# Fitting a nanobody to ribosomal protein uL29

The nanobody covers a largely helical face of bacterial large ribosomal subunit protein uL29, where exposed hydrophobic side chains lie among charged ones. All structures and outcomes described here are computed predictions, unverified by experiment.

Target sequence: MWERERKKFLEDIRKKSLQELEKLLDELKLELTRLRFKKQVQGLENPMEMRKVKRNIARVLTVIREKQLRGEG

Starting nanobody: QVQLVESGGGLVQPGGSLRLSCAASGFTFSDAWMTWVRQAPGKGPEWIADIGLIGTVYRDDSTKGRFTISRDNAKNTLYLQMTSLKPEDTALYYCTAIGRSPPRPDELLEYRGPGTQVTVSS

Folding the sequences together gives this model.
């Protein structure tokens, strides 16, 4: 079930330009910062949420590298 | 000077509605992650909703979809539409921003407003 969500995410981000991917990466980093703050104050409400954000950051970085190596814009 | 100023709070009967606003200045609003937080007397802060810089929305399930976060980047304003208000929604509501400071673009900074009081009472 969640593998289908992963495949859809990867398909969606591969359609994005490098500029769009950099904006998405910034959003994910900001989201992770908020989750770290929430953990410090109240503990994690959903620990899988932080793991999902970290995984999506890695996926976005992978696609950015793929586009750079192929010279795709 | 970074400023976040909330407005739209007040006294409302159960079942009523309010729209809260958070006017922002002194930073690049469109590049910031925005959050609504509430704090009732004697309780810790409760994160209600987040909105990302590309429109990603997260809402706390405890409000059961009664609250909707939105932003207007042209007006540098964050909104919280509240409906079907209950006495347990009584709290100080404030917005926060996480974003990059123009003097230090590599550094993420967190800003908080003073809040607006919402009181739901029969």
């Amino acid at each position: 079930m969640w593998e289908r969500e992963r495949k859809k995410f990867l398909e969606d981000i591969r359609k994005k330009s490098l500029q769009e991917l950099e904006k998405l990466l910034d959003e994910l980093k900001l989201e992770l910062t908020r989750l770290r703050f929430k953990k410090q104050v109240q503990g994690l409400e959903n620990p899988m949420e932080m793991r999902k954000v970290k995984r999506n950051i890695a996926r976005v970085l992978t696609v950015i590298r793929e586009k750079q190596l192929r010279g795709e814009g | 000077q970074v400023q976040l100023v909330e407005s739209g709070g007040g006294l409302v009967q159960p079942g009523g509605s309010l729209r809260l606003s958070c006017a922002a200045s002194g930073f690049t609003f469109s590049d910031a992650w925005m959050t609504w937080v509430r704090q009732a007397p004697g309780k810790g802060p409760e994160w209600i909703a987040d909105i990302g810089l590309i429109g990603t929305v997260y809402r706390d399930d405890s409000t059961k979809g009664r609250f909707t976060i939105s932003r207007d980047n042209a007006k540098n304003t964050l909104y919280l539409q509240m409906t079907s208000l209950k006495p347990e929604d009584t709290a100080l509501y404030y917005c926060t921003a996480i974003g990059r400071s123009p003097p230090r673009p590599d550094e993420l900074l967190e800003y908080r407003g003073p809040g607006t009081q919402v009181t739901v009472s029969s």

Numbering is sequential along each chain, and residues are the binder's unless marked as the target's. Initially, the binding loops CDR1, CDR2 and CDR3 cover target Lys23 through Phe37, while the framework meets target Lys38, Val41 and Gln42. Each mutant is made from, and compared with, the incumbent, the best design so far.

## p.Asp31Asn, p.Gly52Asn, p.Arg100Tyr

Do these replacements confer improved recognition of the target?

Prediction: No, recognition worsens greatly, and no reliable pose emerges. Asp31 in CDR1 and Arg100 in CDR3 form salt bridges with target Lys23 and Asp26, respectively. Neutralizing both may cost attraction, while Asn52 may crowd target Glu27.

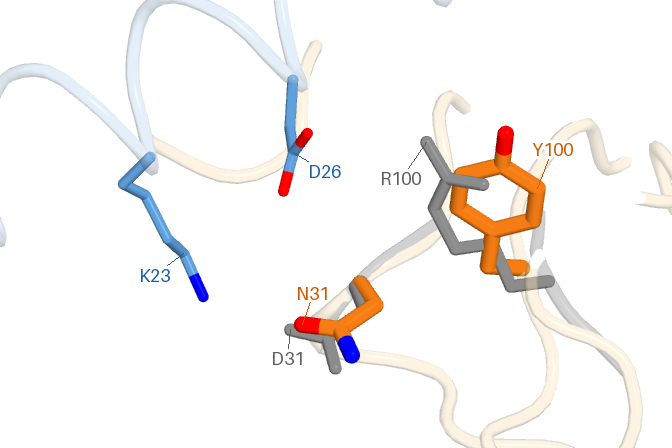
Replacements p.Arg100Tyr and p.Asp31Asn are overlaid near target Lys23 and Asp26, with old side chains gray, new ones orange and target residues blue. The close-ups each come from a single predicted structure, whose polar contacts are dashed; the text follows the consensus of the predictions, so the two can differ.

## p.Asp50Gln, p.Gly99Tyr

Is this pair deleterious to binding?

Prediction: Yes, it is deleterious, leaving the placement uncertain. Glutamine cannot reproduce the salt bridge from Asp50 to target Arg34, and tyrosine adds bulk where Gly99 grazes target Leu30. Either could be responsible.

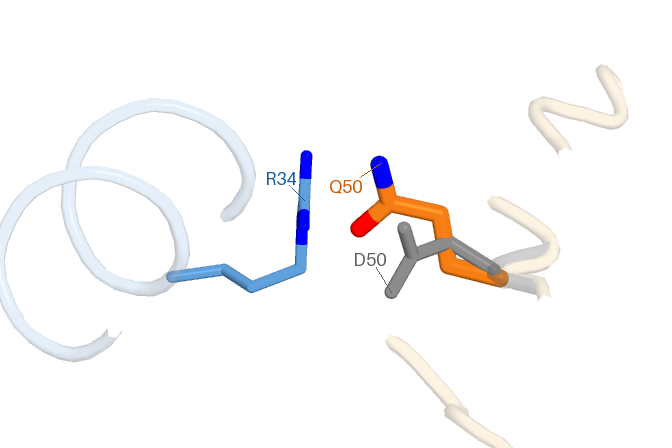
Replacement p.Asp50Gln is overlaid beside target Arg34.

## p.Val57Ile, p.Gly99Ala, p.Leu109Phe, p.Glu110Gln

With these replacements, does the binder become less sticky toward the target?

Prediction: No, it is about equally sticky, and the incumbent stays. Ile57, Ala99 and Phe109 make no lasting contact. Gln110 rests against target Phe37 as Glu110 does, suggesting that this contact needs no charge.

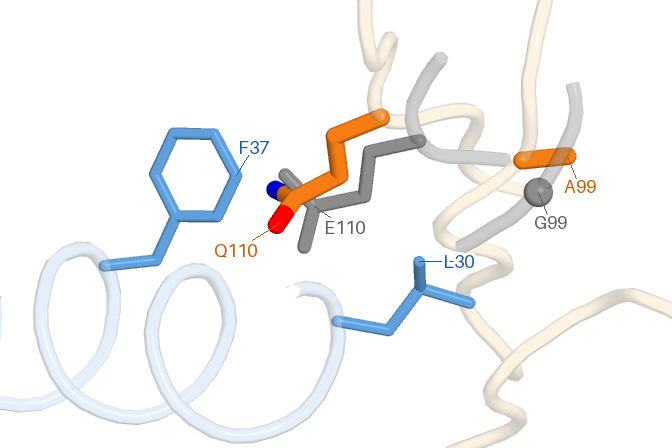
Replacements p.Glu110Gln and p.Gly99Ala appear with target Leu30 and Phe37.

## p.Trp33Val, p.Ile54Leu, p.Tyr58Ser, p.Glu110Asp

Does this mutant recognize the target better?

Prediction: No, recognition is far poorer, with no dependable pose. Trp33 in CDR1 spans target Glu27, Leu30, Glu31 and Arg34, a patch probably too broad for valine. Serine may also fall short of target Glu31, to which Tyr58 hydrogen-bonds.

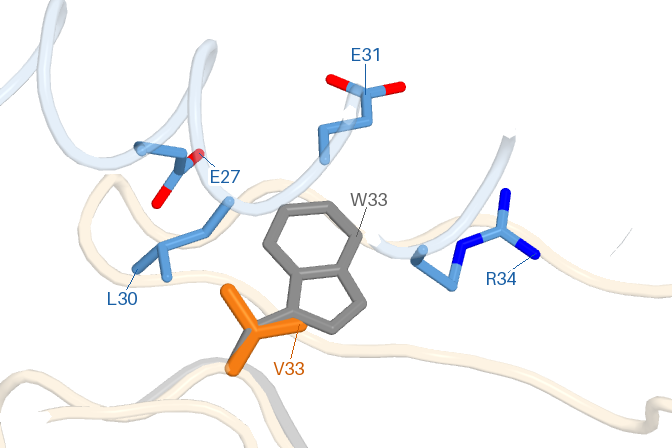
Replacement p.Trp33Val is overlaid against target Glu27, Leu30, Glu31 and Arg34.

## p.Trp33Tyr, p.Leu53Asp, p.Ile98Trp

Is this combination deleterious to binding?

Prediction: Yes, binding suffers and the pose is unresolved. All three original residues touch target Leu30. Aspartate may be repelled by target Glu27, and tryptophan may overfill the space of Ile98. The effect of Tyr33 cannot be separated out.

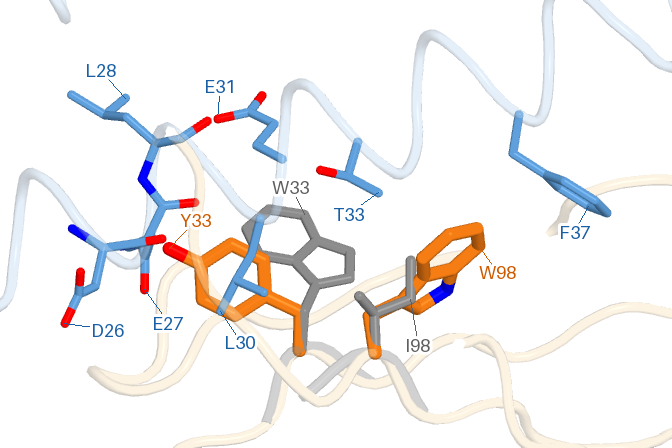
Replacements p.Trp33Tyr and p.Ile98Trp are overlaid near target Glu27, Leu30, Glu31 and Thr33.

## p.Asp31Ile, p.Gly52Lys, p.Ile54Arg, p.Thr56Tyr

Does this set make the binder less sticky?

Prediction: Yes, far less sticky, with no convincing placement. The mutant gives up the Asp31 salt bridge, the hydrophobic Ile54 against target Leu24, and the small Thr56 that hydrogen-bonds to target Glu27. Its bulkier CDR2 may no longer fit against the helix.

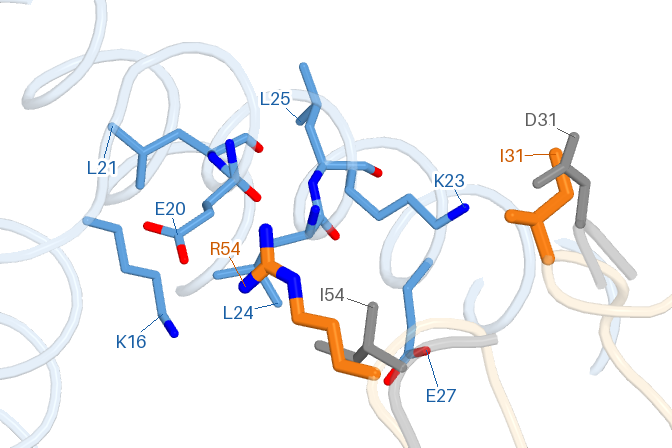
Replacements p.Ile54Arg and p.Asp31Ile are overlaid near target Lys23, Leu24 and Glu27.

## p.Gly55Ile, p.Gly99Arg, p.Leu108Val

Do these replacements confer improved recognition?

Prediction: Yes, recognition improves, and all three enter the incumbent. Whereas Gly55 only brushes target Glu27, Ile55 lies against target Leu24, Glu27 and Leu28, with a backbone hydrogen bond to that glutamate. Val108 adds target Phe37 to its contacts, while Arg99 finds no steady partner.

The pose shifts, breaking the Asp31 salt bridge but pairing Arg59 with target Glu31 and Glu49. Extra hydrophobic burial plausibly helps, though no replacement is tested alone.

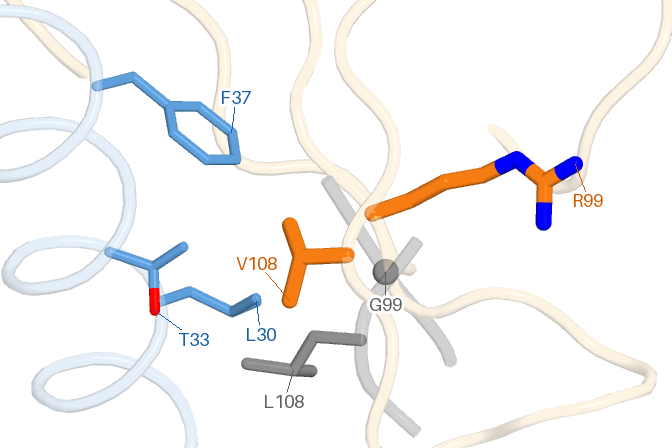
Replacements p.Leu108Val and p.Gly99Arg appear with target Leu30, Thr33 and Phe37.

## p.Trp33Tyr, p.Ile54Tyr, p.Ile98Ser, p.Val108Ser

Are these replacements deleterious to binding?

Prediction: Yes, severely, and the pose becomes uncertain. Ile98 leans on target Arg34, and Val108 on target Leu30, Thr33 and Phe37. Small, polar serines probably surrender that packing, while Tyr54 may fit poorly beside target Leu24.

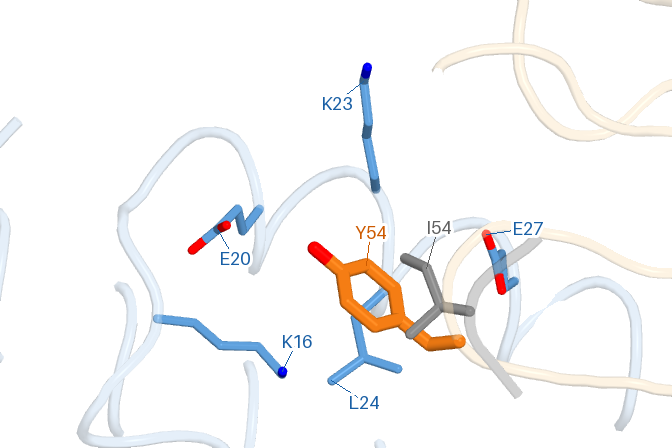
Replacement p.Ile54Tyr appears near target Lys23, Leu24 and Glu27.

## p.Ile55Leu, p.Val108Leu, p.Leu109Phe

Is this mutant less sticky toward the target?

Prediction: Yes, it is less sticky. Leu55 keeps none of isoleucine's steady contacts, Leu108 retains only target Thr33, and position 109 stays unengaged. All remain hydrophobic, so shape, perhaps branching near the backbone, seems to matter.

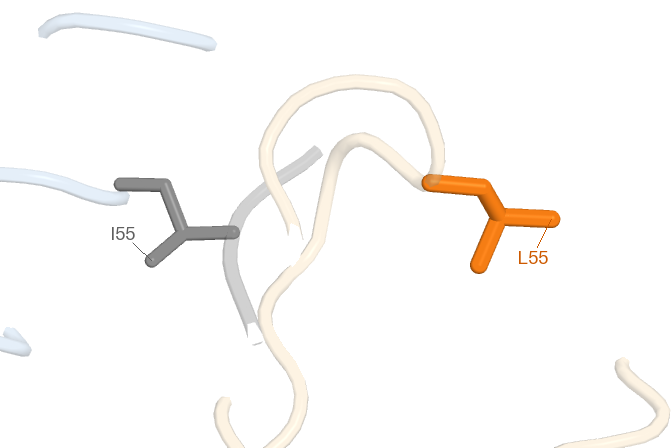
Replacement p.Ile55Leu is shown with the old binder laid onto the new pose.

## p.Thr35Glu, p.Val57Tyr

Does this pair improve recognition?

Prediction: No, recognition worsens sharply, without a trustworthy pose. Thr35 and Val57 only skim target Arg34 and Glu31, respectively, so lost contacts explain little. The larger side chains may crowd the interface.

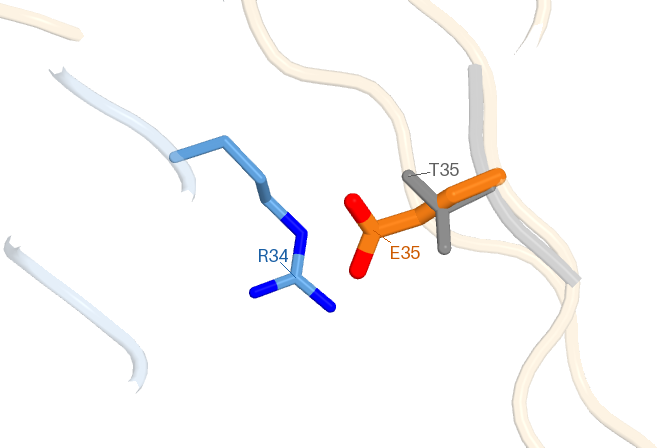
Replacement p.Thr35Glu is overlaid beside target Arg34.

## p.Thr96Ser, p.Pro103Lys

Are these CDR3 replacements deleterious to binding?

Prediction: No, the pair is advantageous and is carried forward. Thr96 scarcely meets target Arg34, whereas Ser96 hydrogen-bonds to it, perhaps because losing a methyl group frees the hydroxyl to turn. Position 103 has no lasting contact either way, but Lys103 could act indirectly.

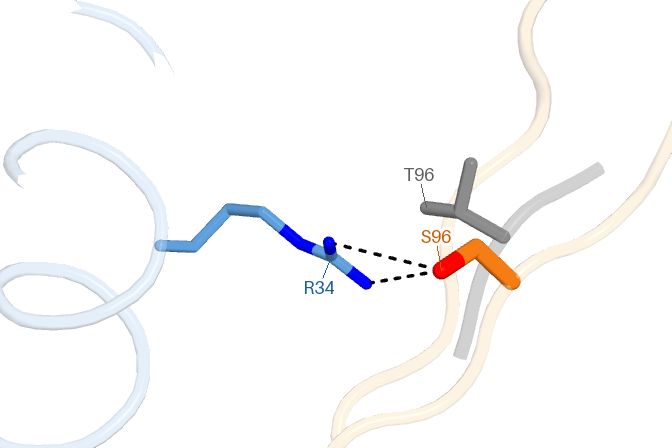
Replacement p.Thr96Ser appears beside target Arg34.

## p.Thr35Glu, p.Leu53Thr, p.Arg59Gly

With these replacements, does the binder lose stickiness?

Prediction: Yes, it becomes less sticky. Glu35 gains a salt bridge to target Arg34, and Thr53 an extra hydrogen bond to target Glu27. However, the Arg59 salt bridges and the Ser96 hydrogen bond disappear, and such losses apparently outweigh the gains.

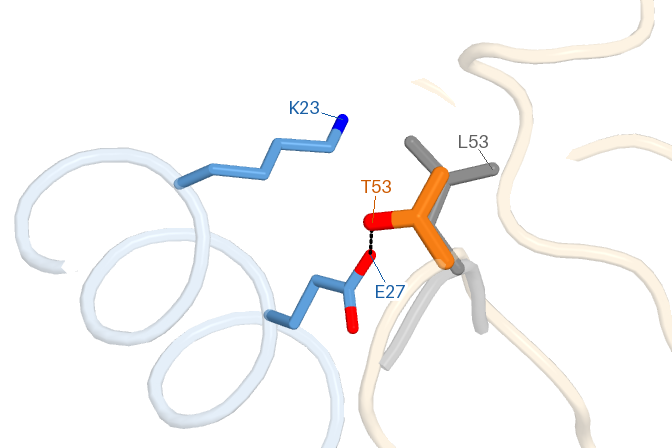
Replacement p.Leu53Thr appears with target Lys23 and Glu27.

## p.Ser30Thr, p.Gly52Asn, p.Ile55Val

Does this combination confer improved recognition?

Prediction: No, recognition is much worse, and the placement is unclear. Valine may fall short of target Leu24 and Leu28, which Ile55 reaches. Asn52 also introduces a side chain near target Glu27, where space may be scarce.

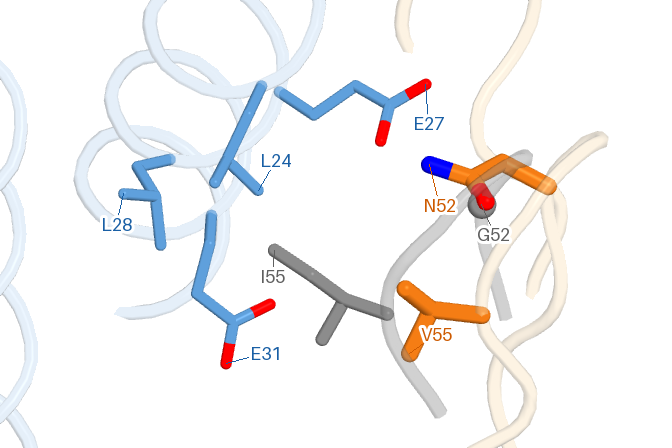
Replacements p.Ile55Val and p.Gly52Asn appear with target Leu24, Glu27, Leu28 and Glu31.

## p.Thr35Glu, p.Val57Asn

Is this pair deleterious to binding?

Prediction: Yes, strongly, with no settled pose. The original residues' faint contacts do not explain it. Glu35 has now accompanied losses with different partners, suggesting a poor fit despite the opposite charge of target Arg34.

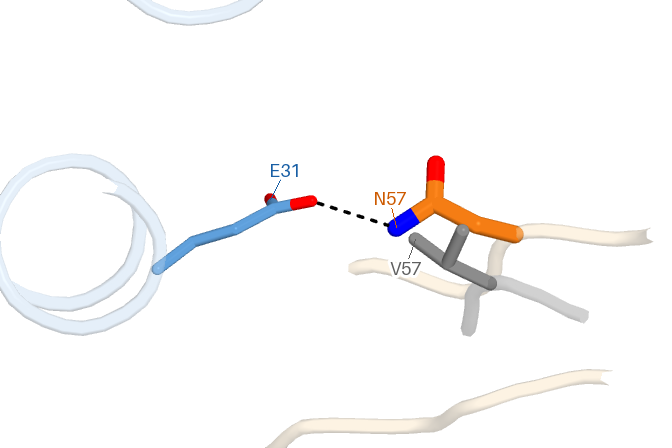
Replacement p.Val57Asn appears beside target Glu31.

## p.Ser30Val, p.Ile54Thr, p.Ile55Phe, p.Ser96Gly

Does the binder become less sticky with this set?

Prediction: Yes, far less sticky, and it cannot be placed reliably. Both isoleucines press against target Leu24 and Glu27, where threonine may be too polar and phenylalanine too large. Glycine also removes the hydroxyl serving target Arg34.

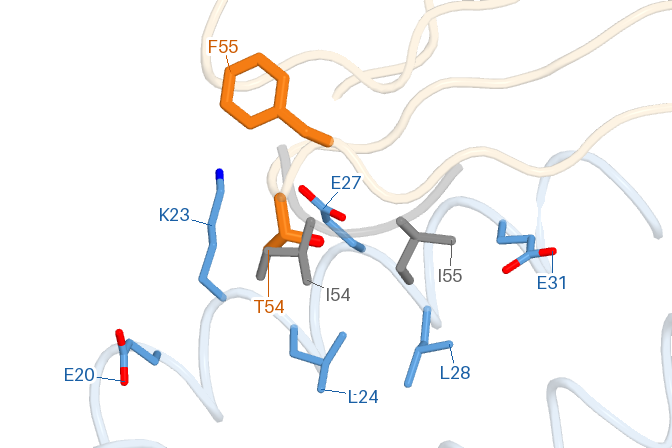
Replacements p.Ile54Thr and p.Ile55Phe are overlaid near target Lys23, Leu24, Glu27 and Leu28.

## p.Trp33Tyr, p.Ile54His

Does this pair improve recognition of the target?

Prediction: No, recognition declines steeply, leaving the pose in doubt. Histidine's polar ring may poorly replace Ile54 against target Lys23, Leu24 and Glu27. Tyr33 shrinks the central aromatic surface, but its share is unknown.

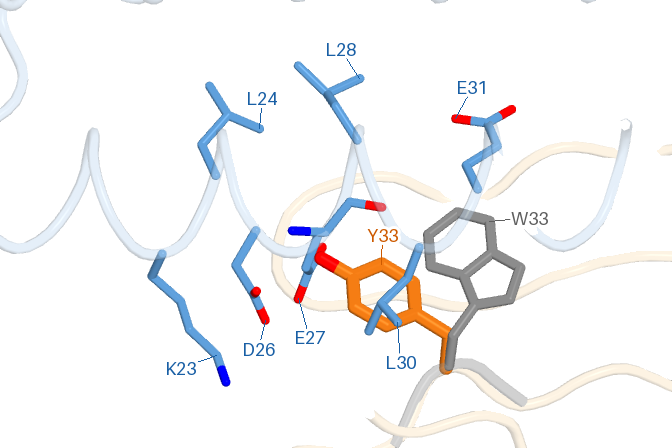
Replacement p.Trp33Tyr is overlaid near target Glu27, Leu30 and Glu31.

## p.Trp33Tyr, p.Leu53Phe, p.Tyr58Asn, p.Arg59His

Is this combination deleterious to binding?

Prediction: No, it is advantageous and becomes the incumbent. Tyr33 covers the same target residues as tryptophan, suggesting that its earlier losses owe more to accompanying replacements. Phe53 keeps leucine's contact with target Lys23 and spreads across target Asp26, Glu27 and Leu30. Asn58 hydrogen-bonds to target Glu31, whereas Tyr58 by this stage has no steady partner.

Meanwhile, Ile55 trades target Leu28 for target Phe9. Together, the gains seem to outweigh the lost Arg59 salt bridges.

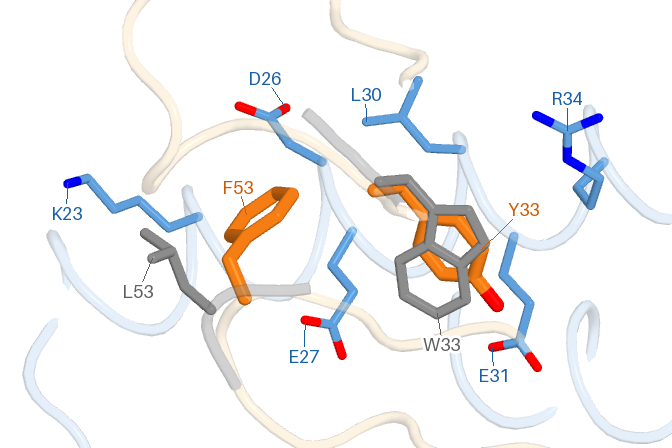
Replacements p.Trp33Tyr and p.Leu53Phe appear with target Lys23, Asp26, Glu27, Leu30, Glu31 and Arg34.

## The resulting design

The best design overall carries p.Trp33Tyr, p.Leu53Phe, p.Gly55Ile, p.Tyr58Asn, p.Arg59His, p.Thr96Ser, p.Gly99Arg, p.Pro103Lys and p.Leu108Val. It is predicted to be far better than the start, with moderate confidence in its interface.

Final sequence: QVQLVESGGGLVQPGGSLRLSCAASGFTFSDAYMTWVRQAPGKGPEWIADIGFIITVNHDDSTKGRFTISRDNAKNTLYLQMTSLKPEDTALYYCSAIRRSPKRPDEVLEYRGPGTQVTVSS

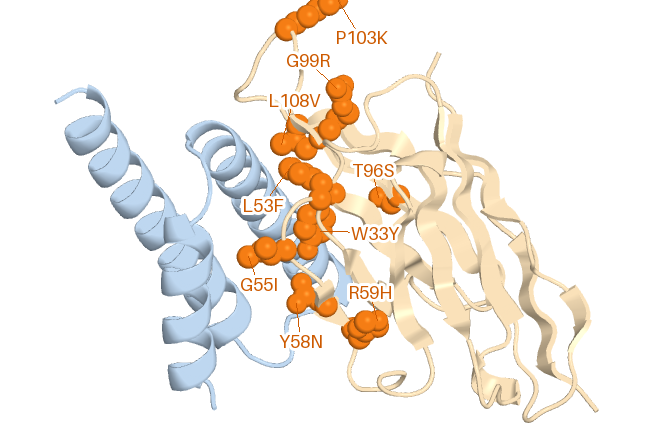
The whole complex shows the target in pale blue, the binder in pale orange and side chains differing from the start as orange spheres.

## What this target wants

The predictions favor aromatic side chains at binder positions 33 and 53 around target Leu30, isoleucines at 54 and 55 against target Leu24, and aliphatic packing from Ile98 and Val108. They also favor polar partners for the helix's charges: the CDR2 backbone and Thr56 for target Glu27, Thr56 and Asn58 for target Glu31, Asp31 for target Lys23, and Arg100 for target Asp26.

They disfavor glutamate at 35, enlarging Gly52, and exchanging either CDR2 isoleucine at 54 or 55, even for a similar residue. Because the replacements come in groups, each preference remains an inference.